# Shaping a nanobody against emfourin

The target is emfourin, a protealysin inhibitor from an unclassified Streptomyces; the sequence used here may be one domain of the protein. The binding site lies mainly on a helix near its C-terminus and the loop leading into that helix.

Target sequence: MDITVIRTGGQGGRPRRATLTTSDPEMADLARRAVAEGHGTPPVGGPEGFSYEITVDDAAVYCADPRLTTAQAHLITEVFQQAG

Starting nanobody: QVQLQESGGGLVQAGGSLRLSCAASERLSSDYGVGWFRQGPGKEREFAAAILWASTFTYYADSVKGRFTISRDNDKNTVYLQMNSLKPDDTAVYYCAAGKIDYVDELLRPEVYSYWGQGTQVTVSS

The two are predicted to dock like this:
């Protein structure tokens, strides 16, 4: 399973990208939950905060501050920590 | 039932620092937010900072951004609030709170927090 997270937005920041390849069943379950709760197109977010594109094995969904689900927040955390 | 115990309050001079701790009596699930709220003399309780448990997602009130840092130690079931550049206006009772959330923006809302500590006093003298 390949998981890519692209973070955009914030004030003047560069986009950040991380990719994690994993066979951990707990990560796979987290990724499926985060995708199921995502949007098919980028949501209209608040005036501040980040927007995210989460891609799992070629399927992409979108989410953004401030309405991230807990599964999305944890997936983003783990991908940036483990891929780093 | 989760019990929360705050510690680390005290008297400090303006410009000084304190570190508050909030220990939970049992392991929190990843769906929990942990937050700090404060109530100054004659004021209503207000949000200060919060973190989604076991994550890097943190939120701060505008009045404390850049001065306060929330962090956690998963092994100790403990959340910390590092308070730097303290001002007399930061004088308050600081409450730790925990509650289950579905969305990270709920961390700012006191009504999602089911468990509250007894509070620890922070006094900042001029």
């Amino acid at each position: 399973m390949d998981i890519t997270v692209i973070r955009t937005g914030g004030q003047g920041g560069r986009p950040r990208r991380a990719t994690l390849t994993t066979s951990d069943p707990e990560m796979a379950d987290l990724a499926r939950r985060a995708v199921a709760e995502g949007h098919g197109t980028p949501p209209v977010g608040g005036p501040e905060g980040f927007s995210y594109e989460i891609t799992v094995d070629d399927a992409a969904v979108y989410c953004a501050d401030p309405r991230l689900t807990t599964a999305q927040a944890h997936l983003i955390t783990e991908v940036f920590q483990q891929a780093g | 039932q989760v019990q929360l115990q705050e510690s680390g309050g005290g008297l400090v001079q303006a410009g000084g620092s304190l570190r508050l701790s909030c220990a939970a009596s049992e392991r929190l699930s990843s769906d929990y937010g942990v937050g700090w709220f404060r109530q100054g003399p004659g004021k209503e309780r207000e949000f200060a900072a919060a973190i989604l448990w076991a994550s890097t997602f943190t939120y701060y009130a505008d009045s404390v951004k850049g001065r306060f840092t929330i962090s956690r130690d998963n092994d100790k079931n403990t959340v910390y609030l590092q308070m730097n550049s303290l001002k007399p206006d930061d004088t308050a009772v600081y409450y730790c709170a925990a509650g289950k959330i579905d969305y990270v923006d709920e961390l700012l809302r006191p009504e999602v927090y089911s468990y509250w500590g007894q509070g620890t006093q922070v006094t900042v003298s001029s």

Residues are numbered sequentially along each chain, without an antibody numbering scheme. Every structure and outcome here is computed, and none is measured.

The nanobody's CDR3 runs alongside the target's Pro66 to Thr70, pairing backbone to backbone. CDR1 reaches the target's His74, while CDR2 covers the helix from Thr70 to Thr77 and neighbouring residues. Each mutant is built from the current lead, the best design so far, and compared with it.

## 1. Position 55

If you put threonine in place of Ser55, predicted binding to the target goes up. This CDR2 serine only grazes the target's His74 and Thr77, whereas threonine rests against both. Its extra methyl group probably fills space over the helix while preserving the hydroxyl. The binder's Leu52 loses contact with His74, and its Thr56 stops packing against Thr77, but the balance is favorable. This mutant becomes the current lead.

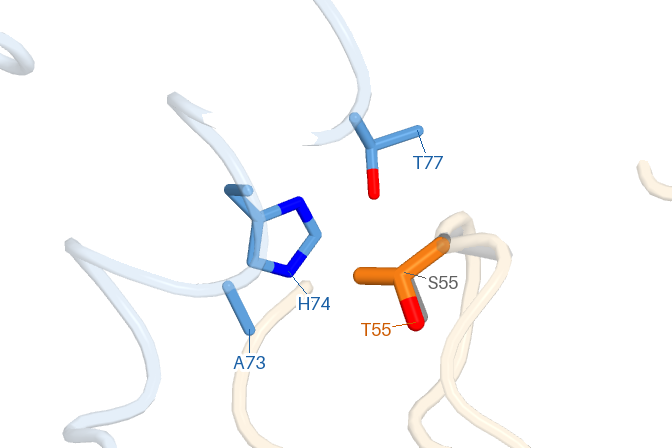
Threonine (orange) in place of Ser55 (gray), with the target's Ala73, His74 and Thr77 in blue. In every panel, a dashed line is a polar contact in that particular model; a bond that most other predictions lack is treated as absent in the text.

## 2. Positions 30 and 57

Alanine in place of Ser30, with isoleucine in place of Phe57, is a probable severe impairment. In the lead, Ser30 of CDR1 touches and hydrogen-bonds to the target's His74. Phe57 of CDR2 lies against the target's Tyr52, Leu68, Ala73 and Ile76, a hydrophobic patch well suited to a broad ring. The mutant cannot be placed reliably on the target. Losing the ring is a plausible cause, but the two substitutions are not separated.

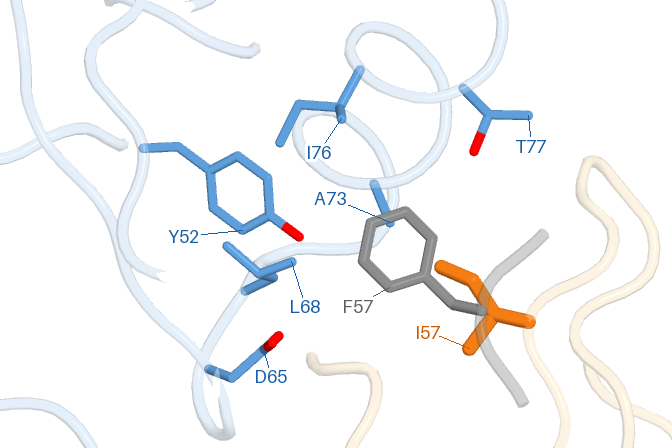
Isoleucine in place of Phe57, near the target's Tyr52, Leu68, Ala73 and Ile76.

## 3. Positions 55 and 101

With proline in place of Thr55 and arginine in place of Ile101, the binder's predicted hold loosens sharply. Thr55 sits against the target's His74 and Thr77, and Ile101 of CDR3 against its Thr70. No dependable complex emerges for the mutant. Proline could distort CDR2, and arginine brings a long, charged side chain to a formerly nonpolar position; either might be responsible.

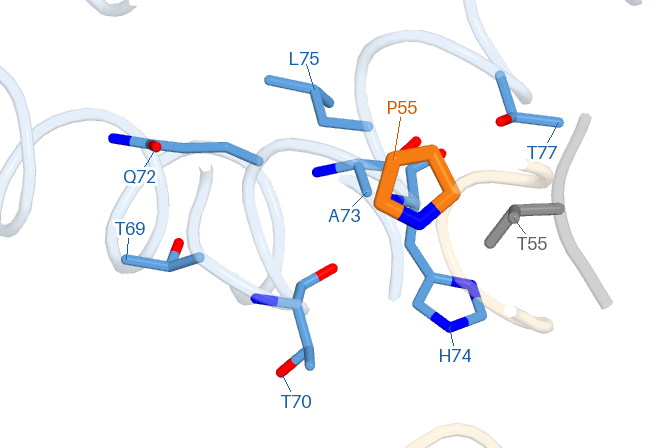
Proline in place of Thr55, laid onto the earlier design's pose near the target's Ala73, His74 and Thr77.

## 4. Positions 52 and 57

For tyrosine in place of Leu52 and valine in place of Phe57, predicted binding deteriorates greatly relative to the current lead. The binder's Leu52 normally leans on the target's Thr70, beside the patch covered by Phe57. The mutant's position on the target is uncertain. Tyrosine may crowd the helix, and valine may be too short to cover the patch.

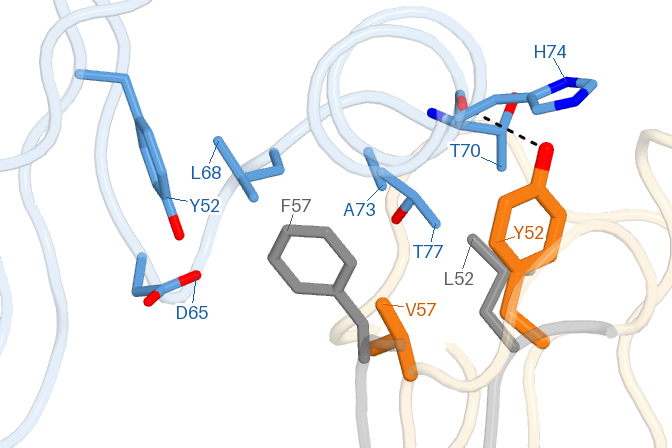
Valine in place of Phe57 and tyrosine in place of Leu52, with the target's Tyr52, Leu68, Thr70 and Ala73.

## 5. Position 104

The mutant with proline in place of Val104 is predicted to bind far less tightly than the current lead. Val104 of CDR3 touches the target's Leu68 and shares a backbone hydrogen bond with it. Proline has no amide hydrogen to donate and restricts the backbone, so it probably disrupts the pairing between the chains. No trustworthy binding arrangement is found.

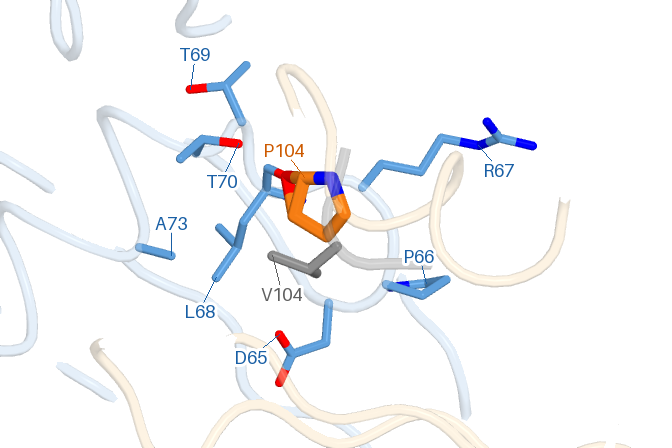
Proline in place of Val104, beside the target's loop from Asp65 to Thr70.

## 6. Position 105

With leucine in place of Asp105, predicted affinity is severely compromised. This CDR3 aspartate makes a backbone hydrogen bond to the target's Pro66, lies against Pro66 and Arg67, and forms a salt bridge with Arg67. Leucine offers little to an arginine's charged tip and may be a poor neighbour for it. The model cannot settle on a complex, however, so the new contacts are unknown.

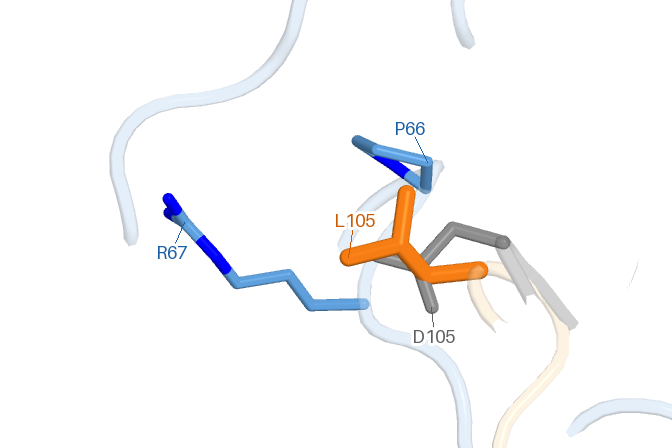
Leucine in place of Asp105, with the target's Pro66 and Arg67.

## 7. Positions 52 and 57

If you put methionine in place of Leu52 and leucine in place of Phe57, predicted binding falls steeply. Both substitutions preserve hydrophobic character, at the target's Thr70 and at the patch around its Leu68 respectively. Even so, the mutant has no reliable placement. This suggests that shape matters as well as hydrophobicity at one or both positions.

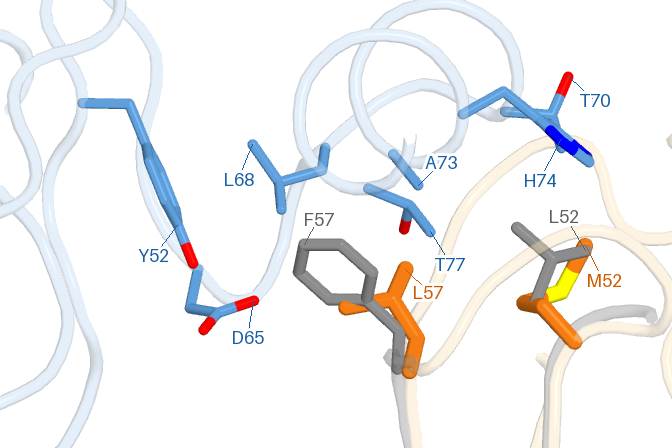
Leucine in place of Phe57 and methionine in place of Leu52, laid onto the earlier design's pose near the target's Tyr52, Leu68 and Thr70.

## 8. Positions 55 and 57

Aspartate in place of Thr55, with tryptophan in place of Phe57, probably impairs binding greatly. Aspartate puts a charge where threonine meets the target's His74 and Thr77. Tryptophan stays aromatic but may be too large for the space phenylalanine occupies. Without a credible modelled complex, neither explanation can be preferred.

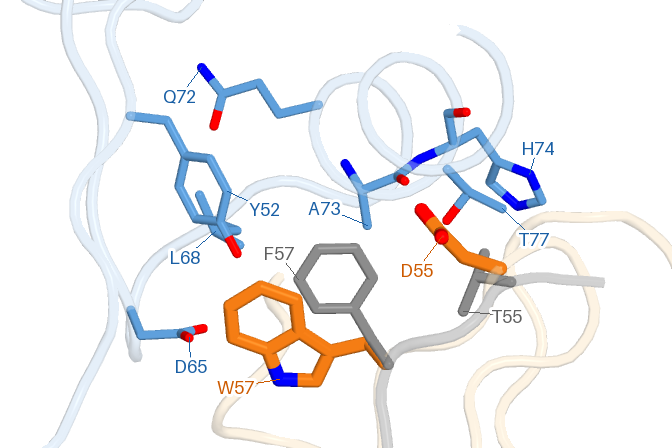
Tryptophan in place of Phe57 and aspartate in place of Thr55, laid onto the earlier design's pose near the target's Tyr52, Leu68, His74 and Thr77.

## 9. Positions 30 and 104

With tryptophan in place of Ser30 and methionine in place of Val104, the predicted hold tightens greatly. Serine reaches only the target's His74; tryptophan keeps the backbone hydrogen bond there and spreads across Arg33, Thr70, Ala71 and His74. Methionine preserves valine's backbone bond and contact with the target's Leu68 while extending to Thr70 and Ala73.

Nearby, the binder's Ile101 trades packing against Thr70 for a backbone hydrogen bond, Asp31 eases away from Thr70, and Trp53 loses its bond to His74. Both larger side chains seem to cover previously unused surface, though their separate contributions are unknown. This mutant, which retains Thr55, becomes the current lead.

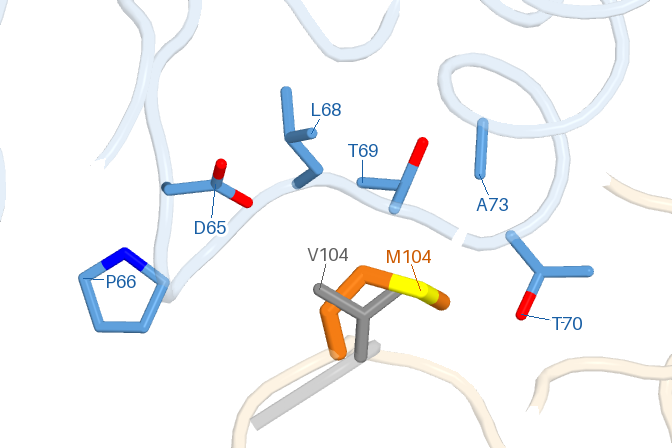
Methionine in place of Val104, with the target's Leu68, Thr70 and Ala73.

## 10. Position 52

For arginine in place of Leu52, predicted binding deteriorates severely. Leucine provides a compact nonpolar contact with the target's Thr70. Arginine is longer and charged, and probably cannot be accommodated so close to the helix. No convincing complex is obtained, and here the loss belongs to position 52 alone.

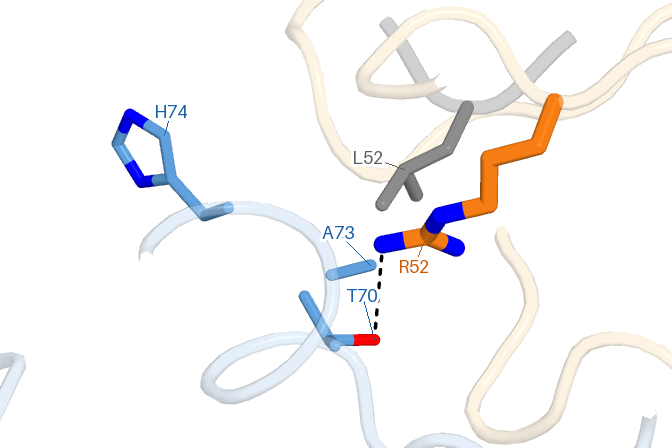
Arginine in place of Leu52, near the target's Thr70, Ala73 and His74.

## 11. Position 105

The mutant with leucine in place of Asp105, now built on the lead carrying Trp30 and Met104, is expected to bind far less tightly than that lead. This time the contacts can be read. Leucine keeps the backbone bond and packing with the target's Pro66, but loses both the salt bridge and the packing with Arg67. The binder's Tyr103 also loses touch with Arg67. Leaving that arginine without a partner is the likely cost.

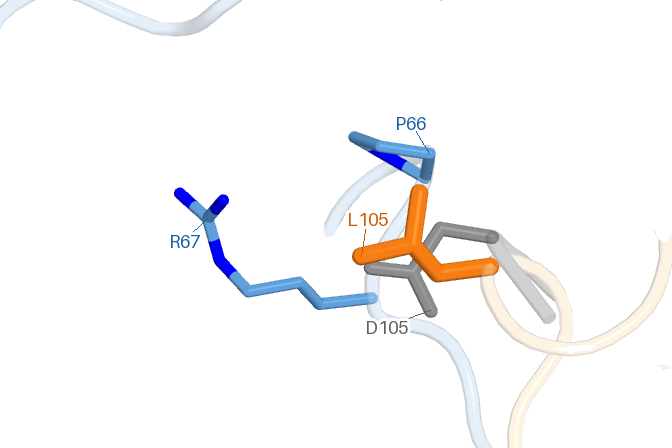
Leucine in place of Asp105, beside the target's Pro66 and Arg67.

## 12. Positions 31 and 101

With lysine in place of Asp31 and aspartate in place of Ile101, predicted affinity is badly compromised. In the lead, Asp31 of CDR1 just brushes the target's Thr70, and Ile101 bonds to it through the backbone. The mutant's binding geometry is unresolved. Lysine might be repelled by the target's Arg33, or aspartate might be costly to bury, but the contacts cannot decide.

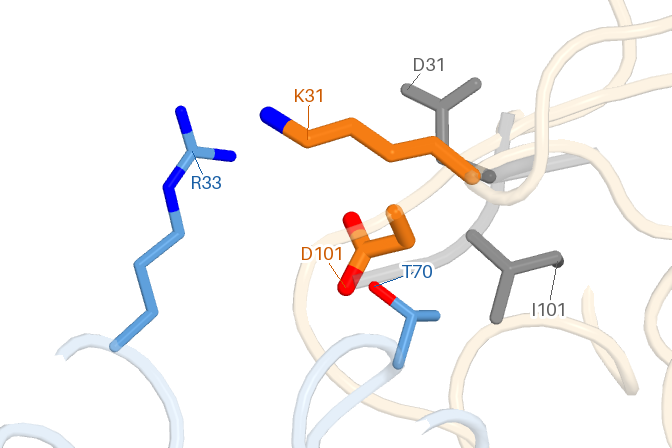
Lysine in place of Asp31 and aspartate in place of Ile101, with the target's Arg33 and Thr70.

## 13. Positions 59 and 103

If you put lysine in place of Tyr59 and leucine in place of Tyr103, predicted binding goes down. Tyr59 of CDR2 hydrogen-bonds to the target's Asp65. Despite its complementary charge, lysine forms no salt bridge there and only skims Pro66. Leu103 keeps tyrosine's contacts with the target's Arg67 and Thr69.

Elsewhere, the binder's Ile101 reverts from bonding to packing with Thr70, and Asp105 stops packing against Arg67. The missing bond to Asp65 is a reasonable suspect, though it is not isolated.

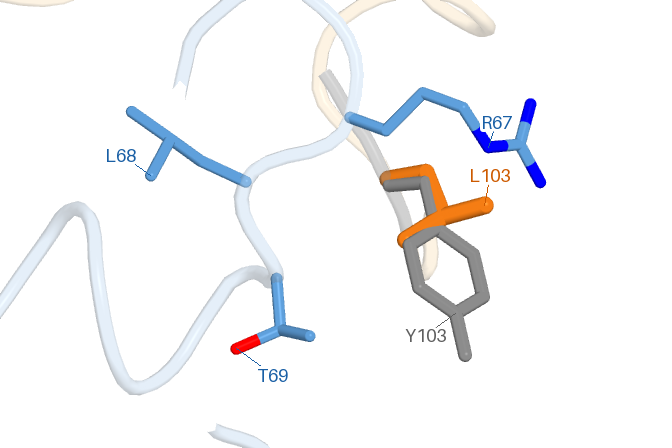
Leucine in place of Tyr103, with the target's Arg67, Leu68 and Thr69.

## 14. Position 102

Methionine in place of Asp102 is a probable impairment. This CDR3 position keeps its backbone pairing with the target's Thr70 and even gains further hydrogen bonding to it. The contacts therefore do not explain the decline. Aspartate may simply suit the solvent or the loop's shape better.

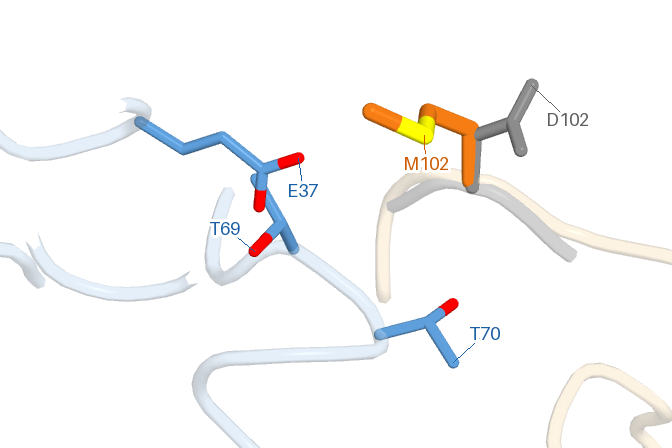
Methionine in place of Asp102, near the target's Glu37, Thr69 and Thr70.

## 15. Positions 57 and 103

With leucine in place of Phe57 and threonine in place of Tyr103, the predicted hold loosens greatly. Leucine touches only the target's Ala73, giving up Tyr52, Leu68 and Ile76. Threonine retains contact with the target's Arg67 and Thr69 and adds Leu68.

The binder's Trp30 also loses its bond and packing with His74, and Thr56 its backbone bond to Thr77. These losses suggest that the phenyl ring helps seat the binder on the helix, although position 103 may contribute.

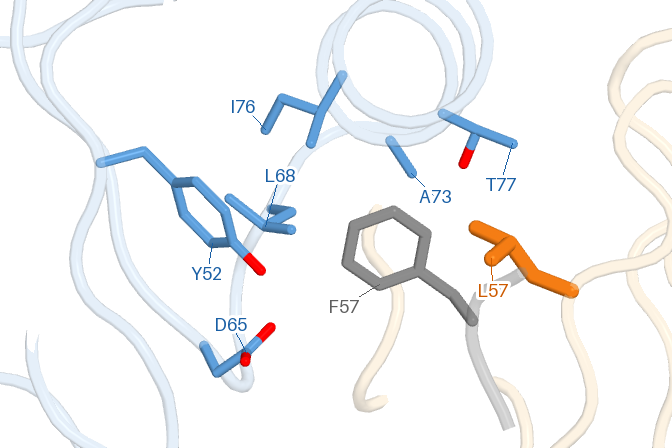
Leucine in place of Phe57, with the target's Tyr52, Leu68, Ala73 and Ile76.

## 16. Positions 30 and 104

For glutamine in place of Trp30 and isoleucine in place of Met104, predicted binding deteriorates sharply. Glutamine lacks the flat surface that spans the target's Arg33 to His74 region, and branched isoleucine may lack methionine's reach toward Thr70 and Ala73. No reliable complex results. Smaller residues serve at both positions in the starting design, so reduced size alone is unlikely to be the whole explanation.

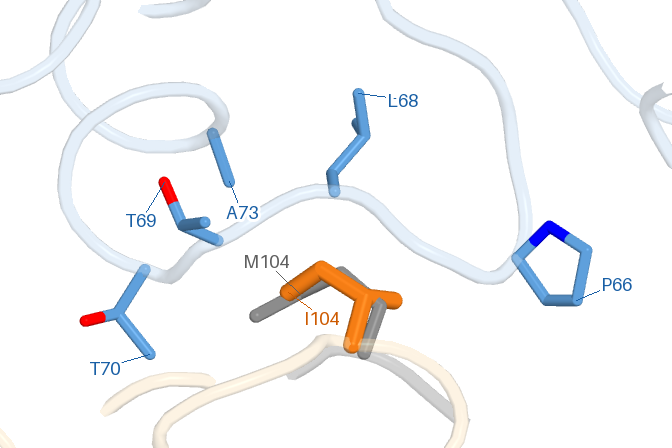
Isoleucine in place of Met104, near the target's Leu68, Thr70 and Ala73.

## 17. Positions 30 and 59

The mutant with tyrosine in place of Trp30 and tryptophan in place of Tyr59 is predicted to bind far less tightly than the current lead. Tyr30 keeps the contacts with the target's Thr70 and His74 and hydrogen-bonds to Arg33, but no longer packs against Arg33 or Ala71. Trp59 rests on the target's Pro66 and gives up the bond to Asp65.

The binder's Asp31, Trp53 and Ile101 regain their earlier contacts, with Ile101 losing its bond to Thr70. Aromatic residues appear not to be interchangeable at one or both substituted positions.

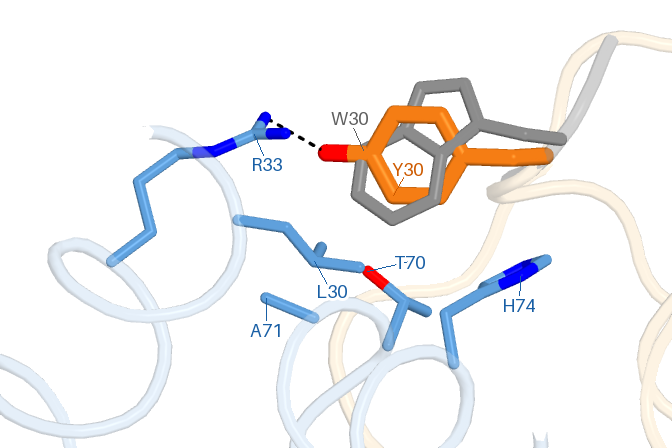
Tyrosine in place of Trp30, with the target's Arg33, Thr70, Ala71 and His74.

## 18. Positions 53 and 105

With asparagine in place of Trp53 and tyrosine in place of Asp105, predicted affinity is improved. Trp53 of CDR2 makes only a glancing contact with the target's His74, whereas Asn53 makes a backbone hydrogen bond to it. Tyr105 keeps the backbone bond to the target's Pro66 and lies against both Pro66 and Arg67.

The salt bridge to Arg67 disappears, as do Tyr103's contact with Arg67 and a salt bridge from the binder's Lys65 to the target's Glu48. Unlike leucine, tyrosine stays against Arg67, perhaps because an aromatic ring pairs well with arginine. Either substitution could supply the gain, and both are carried forward.

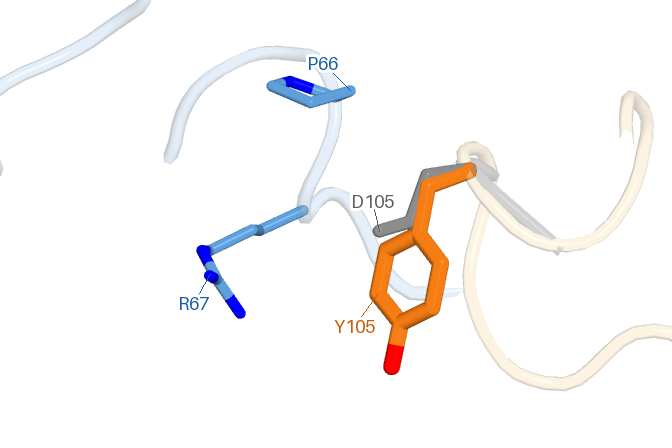
Tyrosine in place of Asp105, with the target's Pro66 and Arg67.

## The best design

Mutant 18 is the best overall, differing from the start by Trp30, Asn53, Thr55, Met104 and Tyr105. It is predicted to bind far better than the starting nanobody, and its interface is modelled with confidence.

Final sequence: QVQLQESGGGLVQAGGSLRLSCAASERLSWDYGVGWFRQGPGKEREFAAAILNATTFTYYADSVKGRFTISRDNDKNTVYLQMNSLKPDDTAVYYCAAGKIDYMYELLRPEVYSYWGQGTQVTVSS

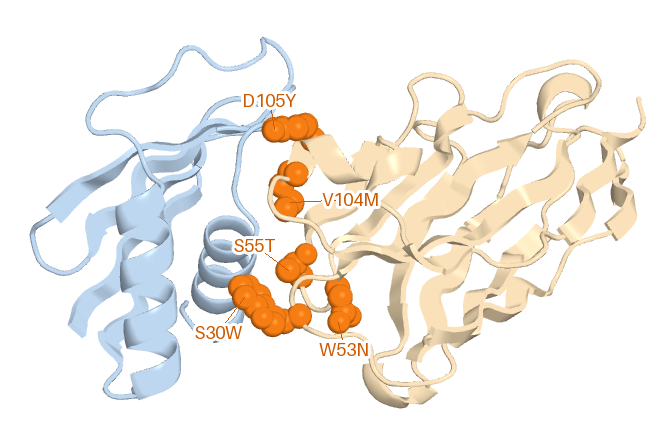
The whole final complex, with the target in pale blue, the binder in pale orange and side chains that differ from the start as orange spheres.

## What the target wants from a binder

The predictions favor a CDR3 whose backbone at positions 102, 104 and 105 pairs with the target's Thr70, Leu68 and Pro66. The preferred side chains are aspartate at 102, a flexible hydrophobic methionine at 104, and a residue at 105 that stays against the target's Arg67, as tyrosine and aspartate do.

Over the helix, they favor a broad tryptophan at binder position 30, a compact leucine at 52, and threonine at 55 against the target's His74 and Thr77. Binder Asn53 and Thr56 add hydrogen bonds to those two residues respectively. Phe57 covers the hydrophobic patch, and Tyr59 bonds to the target's Asp65. The preferences at 30, 53, 57 and 59, and for Met104 and Tyr105, rest on paired substitutions and are less certain.

The clearest things to avoid are arginine at 52, methionine at 102, proline at 104 and leucine at 105. Every mutant that replaces Phe57 or Tyr59, or puts a charge at 101, is also predicted to bind worse, so these positions are best left as they are.